The starting design is a nanobody set against the FAD-binding domain of NADPH nitrate reductase from Fusarium oxysporum.

Target sequence: KTWSKAILDKKTSISPDTKIFSFKLNHEAQKIGLPTGQHLMMRLRDPATREAIIRSYTPYSDGSDCGRLDILIKIYYDTPQRKGGVMTQALDALPIGHWVDFKGPTGKFVYH

Starting nanobody: QVQLVESGGGLVQAGDSLRLSCAASGRISSRSIMGWFRQALGKEREFVAVIIGSIGKTYYTDSVKGRFTISRDNAKNTVYLQMNSLKPEDTAVYYCARDRPSGDVIVTNDKHYAYWGQGTQVTVSS

Predicted starting complex, target first:
């Protein structure tokens, strides 16, 4: 599998630290269909540090609705006592309309 | 292009149940965020409940938890609010709403919903 790009087009805040990040896939990914993913790899580059950040997530949607993915994420914010989550804070800071990379699926899963 | 129509309101006694319905003219996408809000006389419109189809989860304002249940029937393009153990303070006009299609959405913020029904009155007498 190779990395595919997806556009963040919606952030939905459910509580102060829990959000749904909604992604729209590019035209080619929409035509191919999406894996019914248990675990997808997400990659983004932190604009402040320029480091690649890679983490696995389980999407709640399989792209049957026009090649879209929704991911429910708890944001772990920095506090004075401890550092928060690198990926979740970077994703929270990512502007609407910006790209991330996805690669899937990982783990034991029957691809459709 | 989506039209929402609420029904099922009325006058009931404290302790009674009512079921509100919100029928949509167009298909409700599985990705839609559908919510119920209410506005009591002289008060700001407030969040009651939301169903988030893409993750299959529901959330409620604290004052209705355990008494109200939001659900949806995709075959009928309809969202329901089952209201049990009604109290006089539940008296309000109840509105069904659907979120805006993109951008930031806070599920409890009525300004982030783009489509609204006309409302249905619920009155609970003691």
């Amino acid at each position: 599998k190779t990395w595919s790009k997806a556009i963040l087009d919606k952030k939905t805040s459910i509580s102060p630290d829990t959000k749904i990040f909604s992604f729209k896939l590019n035209h080619e990914a929409q035509k191919i269909g999406l894996p019914t993913g248990q675990h997808l790899m997400m990659r983004l580059r932190d604009p402040a540090t320029r480091e690649a950040i890679i983490r696995s997530y389980t999407p709640y949607s399989d792209g049957s609705d026009c090649g879209r993915l929704d991911i429910l994420i708890k944001i772990y914010y920095d506090t004075p006592q401890r550092k928060g989550g690198v990926m979740t804070q970077a994703l929270d800071a990512l502007p609407i309309g910006h790209w991330v990379d996805f690669k899937g699926p990982t783990g034991k899963f029957v691809y459709h | 292009q989506v039209q929402l129509v609420e029904s099922g309101g009325g006058l009931v006694q404290a302790g009674d149940s009512l079921r509100l319905s919100c029928a949509a003219s167009g298909r409700i996408s599985s990705r839609s965020i559908m919510g119920w809000f209410r506005q009591a006389l002289g008060k700001e419109r407030e969040f009651v409940a939301v169903i988030i189809g893409s993750i299959g989860k529901t959330y409620y304002t604290d004052s209705v938890k355990g008494r109200f249940t939001i659900s949806r029937d995709n075959a009928k393009n309809t969202v329901y609010l089952q209201m049990n153990s009604l109290k006089p303070e539940d008296t309000a006009v109840y509105y069904c709403a659907r979120d805006r299609p993109s951008g930031d959405v806070i599920v409890t913020n009525d300004k982030h919903y783009a489509y609204w029904g006309q409302g249905t009155q619920v009155t609970v007498s003691s």

Residues are numbered sequentially along each chain, without an antibody numbering scheme. The binder's CDR3 loop pairs backbone to backbone with the target strand running from Asp9 to Ser13, while its Asp99 forms a salt bridge with target Lys10. CDR2 rests on the target's hydrophobic Ile14, Ile20, Tyr60 and Leu72, and CDR1 reaches the charged Asp65, Arg68 and Asp70.

However plausible they seem, all structures and binding effects here are computed, not measured. Every mutation is in the binder, and each mutant is compared with the parent, the best design so far.

## Positions 54, 101, 102 and 104

What does Ser54Lys/Pro101Tyr/Ser102Gly/Asp104Glu do across CDR2 and CDR3? It is predicted to weaken binding greatly, so the starting design remains the parent. Ser54 had hydrogen-bonded to target Asp70, while the other three only grazed the target. The mutant cannot be placed reliably. Losing that bond or proline's rigidity might matter, but the causes cannot be separated.

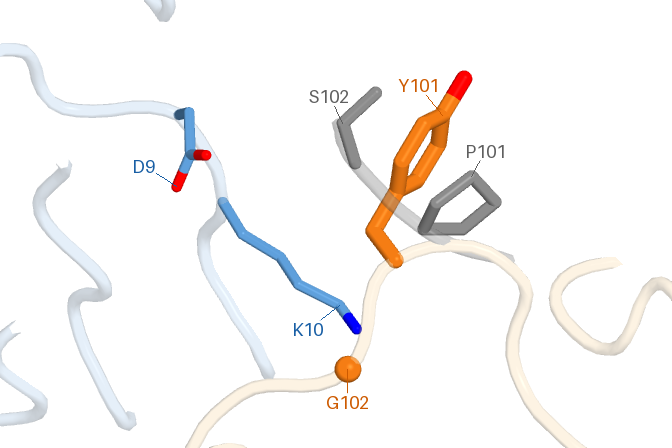
Pro101Tyr and Ser102Gly overlaid on the parent's pose near target Asp9 and Lys10, with old side chains gray, new ones orange and target residues blue. Here and below, any dashes link polar atoms that lie close in one sampled model; the discussion ignores those that don't recur across predictions.

## Positions 102 and 105

How does Ser102Thr/Val105Leu fare in CDR3? The score is essentially level, and the parent stays. Thr102 rests against target Asp9, which serine only brushed. Leu105 keeps valine's packing on target Lys10 and Thr12 and its backbone bonds to Lys11 and Ser13, suggesting room for a slightly larger aliphatic group.

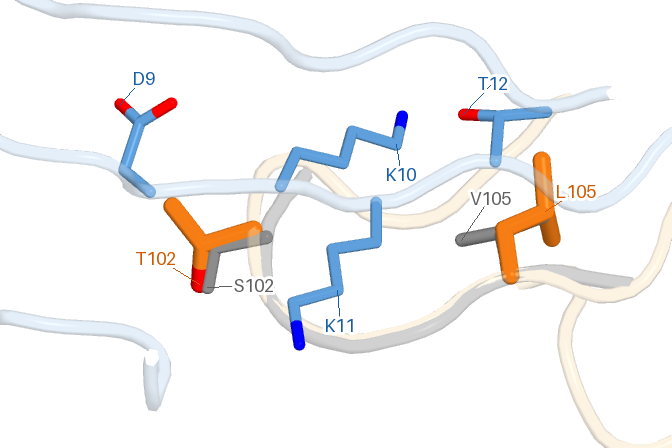
Val105Leu and Ser102Thr beside target Asp9, Lys10, Lys11 and Thr12.

## Positions 102 and 107

What follows from Ser102Gly/Val107Ile, also in CDR3? It is predicted to strengthen binding and becomes the parent. Ile107 retains the backbone bond to target Ser13 and adds packing on Ile14, while binder Asp104 settles against target Lys11. Gly102, like serine, scarcely meets the target. Isoleucine's longer hydrophobic reach is a plausible cause, though neither mutation is tested alone.

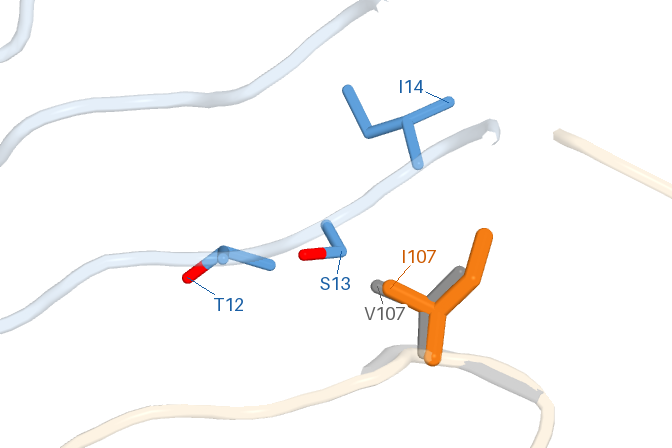
Val107Ile beside target Thr12, Ser13 and Ile14.

## Positions 55, 99, 104 and 106

What happens with Ile55Val/Asp99Ala/Asp104Glu/Ile106Leu? The result is a large predicted loss, and it is discarded. In CDR2, Val55 touches target Tyr60 and Ser61 but lacks isoleucine's contacts with Ile20 and Leu72, and binder Ser54 loses its bond to Asp70. Ala99 cannot bridge to target Lys10. Gains, including a Glu104 salt bridge to target Lys11 and Leu106 packing on Ser13, apparently fail to compensate.

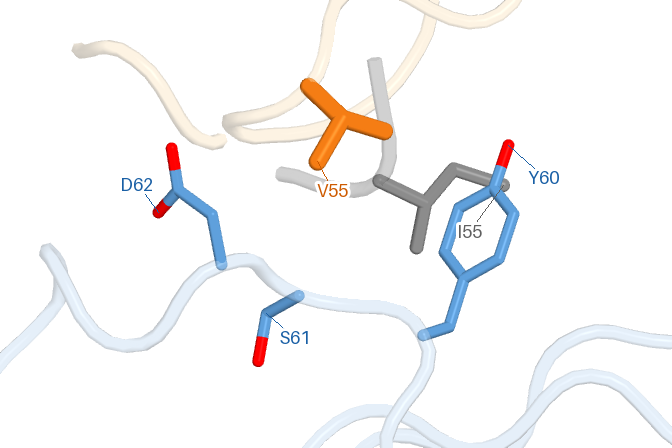
Ile55Val near target Tyr60, Ser61 and Asp62, with the parent overlaid on the new pose.

## Position 31

How does Arg31Asn affect CDR1? This mutant is inferior by the score and is dropped. Arginine lay against the like-charged target Arg68 but formed a salt bridge with Asp70. Asparagine instead makes a backbone hydrogen bond to target Lys10, and CDR2 loses contacts with Asp70, Ile20 and Leu72. The long, positive side chain may help seat the binder near this largely acidic surface.

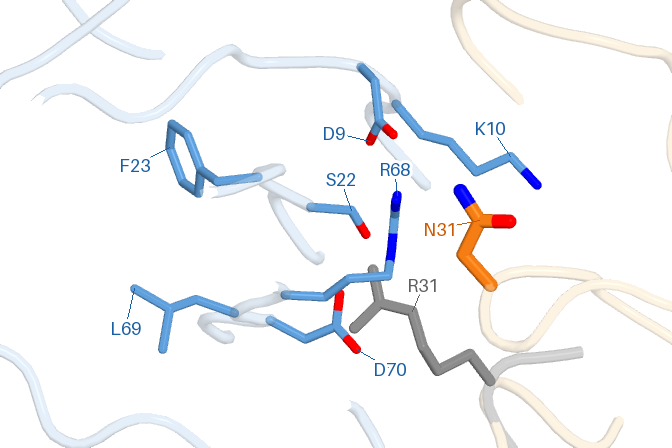
Arg31Asn with nearby target residues, including Lys10, Arg68 and Asp70.

## Positions 54 and 105

What comes of Ser54Asp/Val105Met? It is predicted to destabilize the complex severely, leaving the parent in place. Asp54 gives up serine's bond to target Asp70 for one to the backbone of Asp62, close to that residue's negative charge. Binder Ile55 also leaves target Ile20. Met105 preserves valine's contacts, so charge repulsion is the likelier explanation.

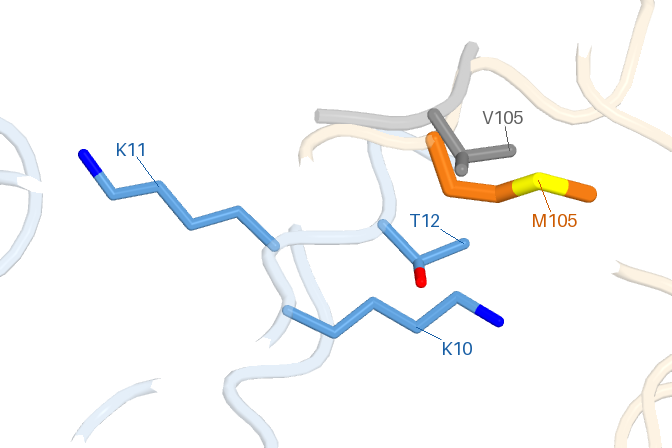
Val105Met beside target Lys10, Lys11 and Thr12.

## Positions 31 and 105

Where does Arg31Asn/Val105Thr stand? Predicted binding hardly changes, and the parent is kept. Asn31 again trades target Arg68 and Asp70 for Lys10. Thr105 keeps the strand pairing but loses valine's packing, while binder Lys57 and Tyr59 pick up target Tyr60. Since Arg31Asn alone scored lower, threonine seems to offset it here, perhaps through this rearrangement.

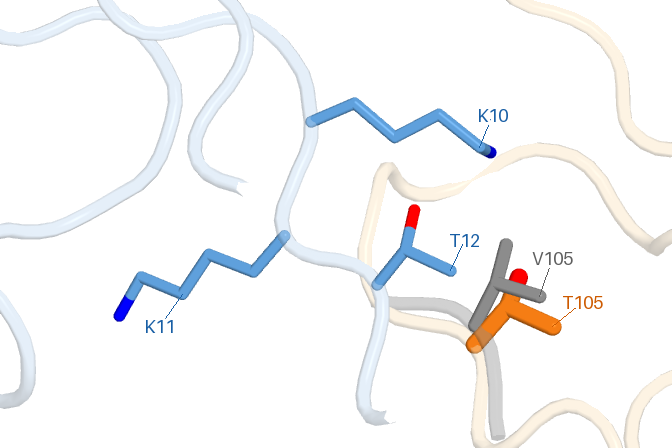
Val105Thr beside target Lys10, Lys11 and Thr12.

## Position 100

What is the effect of Arg100Gln in CDR3? The mutant is more likely to bind, by the model, and takes over as parent. Both residues make the same backbone hydrogen bond to target Lys10, and binder Asp104 actually loses its packing on Lys11, so contacts do not explain the gain. Removing a positive charge near a lysine-bearing strand may help.

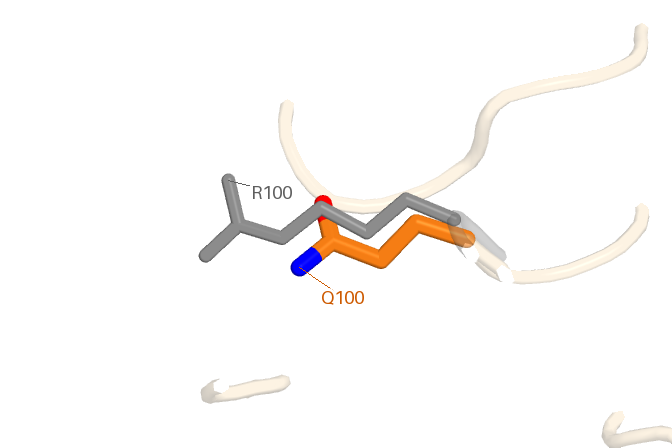
Arg100Gln, with no target residue close enough to be drawn.

## Positions 33 and 105

How does Ile33Thr/Val105Thr compare? It is far inferior by the score and goes no further. Ile33 in CDR1 and Val105 both packed on target Thr12, and neither threonine does. Thr105 keeps its backbone bonds and adds a hydrogen bond to target Lys10, but that seems a poor exchange for nonpolar cover over Thr12.

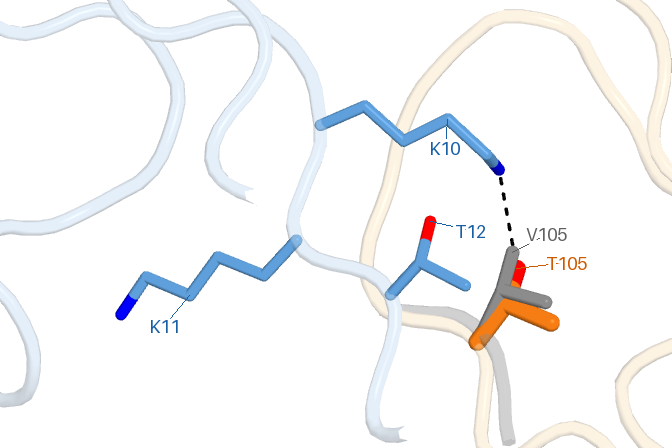
Val105Thr near target Lys10, Lys11 and Thr12.

## Positions 53, 54, 102 and 104

What does Gly53Leu/Ser54Arg/Gly102Phe/Asp104Glu bring? It yields a predicted gain, and all four mutations carry forward. Where serine hydrogen-bonded to target Asp70, Arg54 forms salt bridges with Asp65 and Asp70 and lies against Tyr60. Phe102 packs on target Asp9, Leu53 finds no lasting contact, and Glu104 remains peripheral.

Arginine's fit to the acidic patch is an attractive explanation, but it is not isolated. Charge alone is no guarantee, since the earlier mutant containing Lys54 scored poorly.

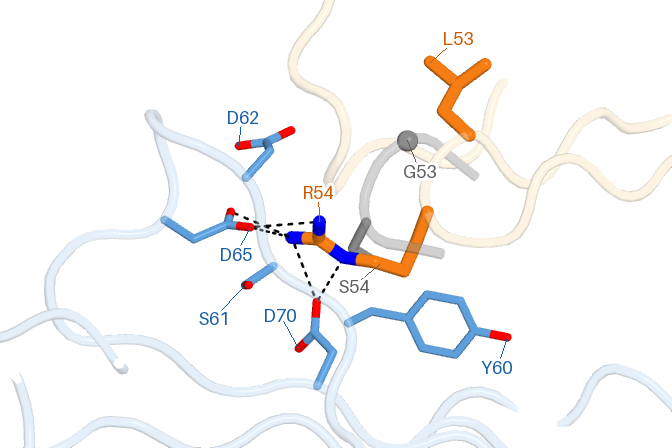
Ser54Arg and Gly53Leu near target Tyr60, Ser61, Asp62, Asp65 and Asp70.

## Positions 31, 99, 101 and 107

What results from Arg31Glu/Asp99Asn/Pro101Val/Ile107Leu? The model finds it much less likely to bind, and the parent stands. No dependable pose emerges. In the parent, Arg31 packs on target Arg68, Asp99 bridges to Lys10, Pro101 skims Lys10 and Ile107 packs on Ile14. Neutralizing Asp99 while adding an acid near target Asp65 could spoil the charge match in both places.

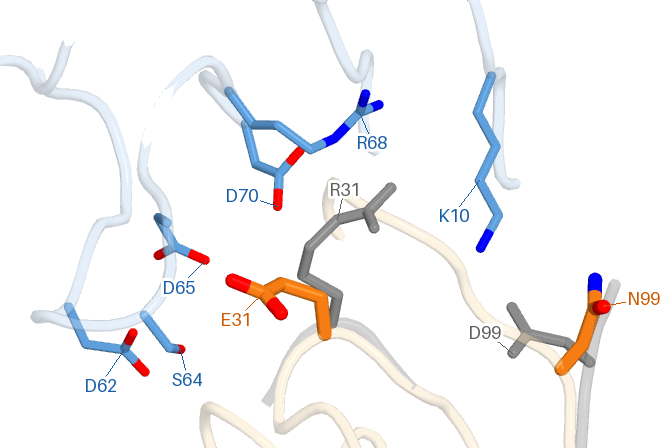
Arg31Glu and Asp99Asn overlaid on the parent's pose near target residues including Lys10, Asp65, Arg68 and Asp70.

## Position 31 again

What does Arg31Glu do by itself? It is predicted to weaken binding and is not retained. Glutamate might seem a natural partner for target Arg68, yet it only packs there, as arginine did, and sits near the like-charged Asp65. Binder Ser30 also loses its hydrogen bond to target Asp62. The surrounding acids appear to matter more than the lone arginine.

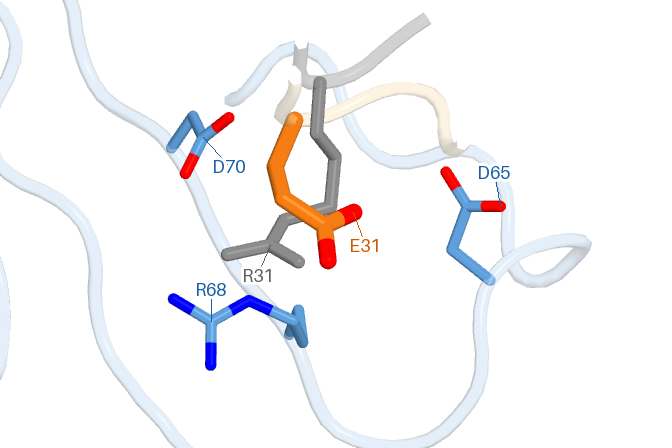
Arg31Glu among target Asp65, Arg68 and Asp70.

## Positions 99 and 103

How does CDR3 respond to Asp99Tyr/Gly103Ala? A steep predicted loss leaves the parent unchanged, and the mutant has no trustworthy pose. Tyrosine cannot replace aspartate's salt bridge to target Lys10. Gly103 bonded to the backbone of target Asp9 and Lys11, possibly in a conformation that even a methyl group disfavors. Either mutation could be responsible.

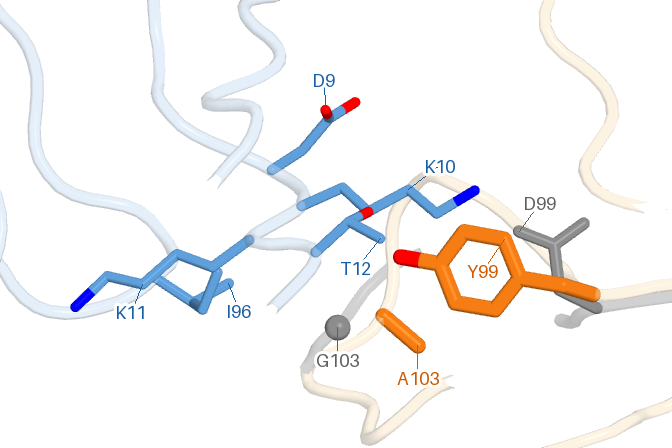
Gly103Ala and Asp99Tyr overlaid on the parent's pose near target Asp9 through Thr12 and Ile96.

## Positions 105 and 107

What about Val105Thr/Ile107Val? The pair is predicted to destabilize the complex markedly and is set aside. Thr105 exchanges packing on target Lys10 and Thr12 for a hydrogen bond to Lys10. Val107 still touches target Ile14, and both positions keep their backbone bonds. Thinner hydrophobic cover may contribute, but the contacts hardly account for so large a drop.

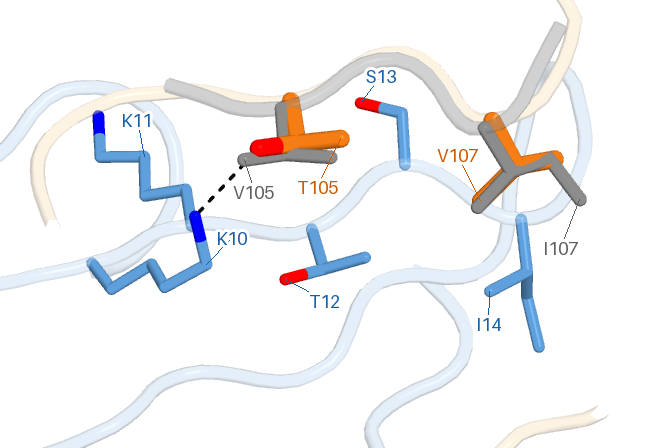
Val105Thr and Ile107Val along the target strand from Lys10 to Ile14.

## Position 55

How does Ile55Tyr play out in CDR2? It is about equal by the score, so isoleucine stays. Tyrosine packs on the same target residues, Ile20, Tyr60 and Leu72. This patch seems to accept aliphatic or aromatic bulk, with no evident reward for the larger ring.

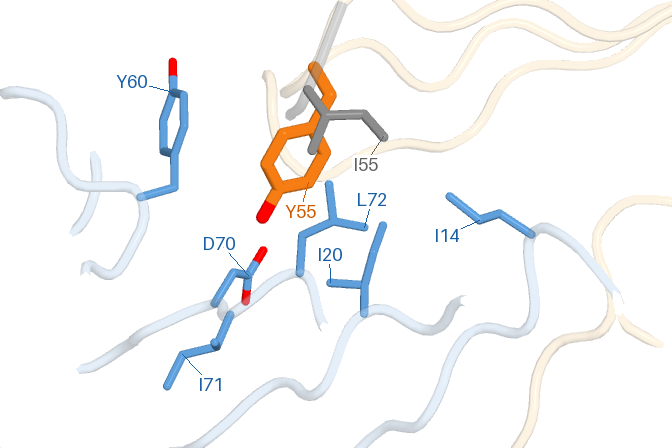
Ile55Tyr with nearby target residues, including Ile20, Tyr60 and Leu72.

## Positions 103 and 105

What is the outcome of Gly103Glu/Val105His? Binding is predicted to weaken sharply, and the parent is retained. Both original residues paired with the target strand, with Val105 also covering Lys10 and Thr12. The mutant's placement is uncertain, but larger, polar side chains might disturb this close backbone fit.

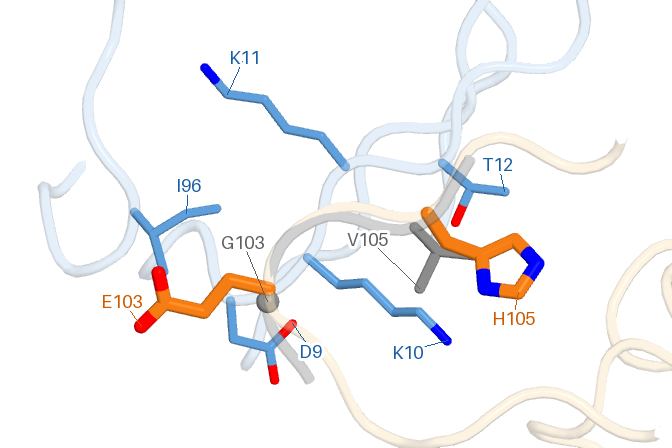
Val105His and Gly103Glu near target Asp9 through Thr12 and Ile96.

## Positions 31 and 101

What does Arg31Ala/Pro101Trp produce? This mutant is far less likely to bind, by the model, and is not adopted. It has no reliable pose. Alanine lacks the length and charge of Arg31, which lay against target Arg68. Pro101 only brushed target Lys10, so its role may be to shape CDR3, although no mutant tests it alone.

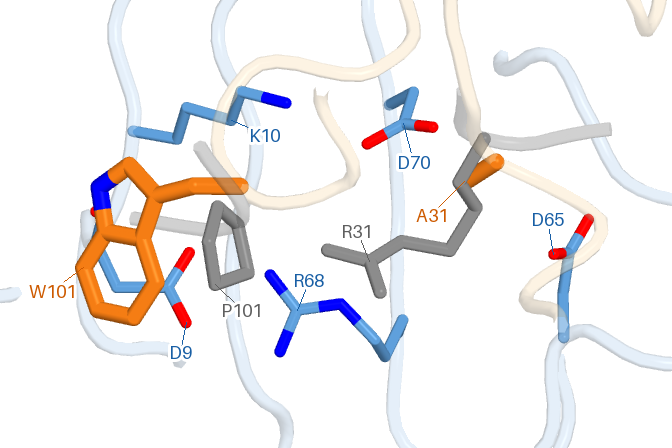
Pro101Trp and Arg31Ala overlaid on the parent's pose near target Asp9, Lys10, Asp65, Arg68 and Asp70.

## What the target favors

The best design carries Gly53Leu/Ser54Arg/Arg100Gln/Ser102Phe/Asp104Glu/Val107Ile relative to the start. It is far superior to that design by the score, and its interface is predicted with confidence.

Final nanobody: QVQLVESGGGLVQAGDSLRLSCAASGRISSRSIMGWFRQALGKEREFVAVIILRIGKTYYTDSVKGRFTISRDNAKNTVYLQMNSLKPEDTAVYYCARDQPFGEVIITNDKHYAYWGQGTQVTVSS

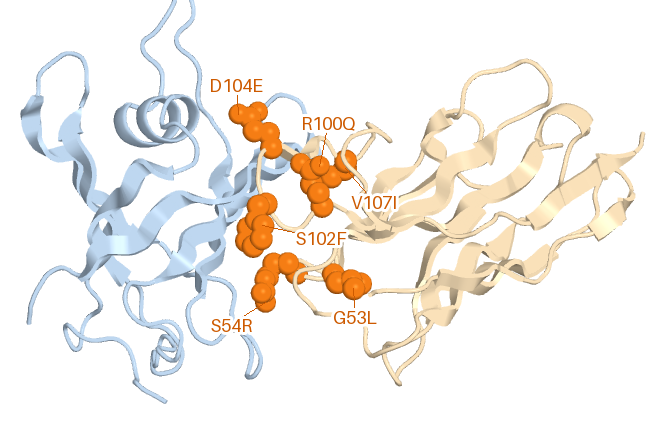
The final complex, with the target pale blue, the binder pale orange and side chains that differ from the start as orange spheres.

The predictions favor a CDR3 that pairs with the target strand through Gly103, Val105 and Ile107, with Asp99 meeting target Lys10 and neutral glutamine preferred to arginine at 100. They also favor nonpolar cover: binder Ile33 and valine or leucine at 105 over target Thr12, Ile52 and Ile107 over Ile14, and isoleucine or tyrosine at 55 over Ile20, Tyr60 and Leu72. Around target Asp65 and Asp70, they favor arginine at binder position 31 and probably at 54.

Acids at 31 or 54 are best avoided. So is replacing Asp99, Pro101 or Gly103, though that evidence comes only from combined mutations. A polar residue at 105 is risky, since threonine there accompanies large predicted losses except when paired with Arg31Asn.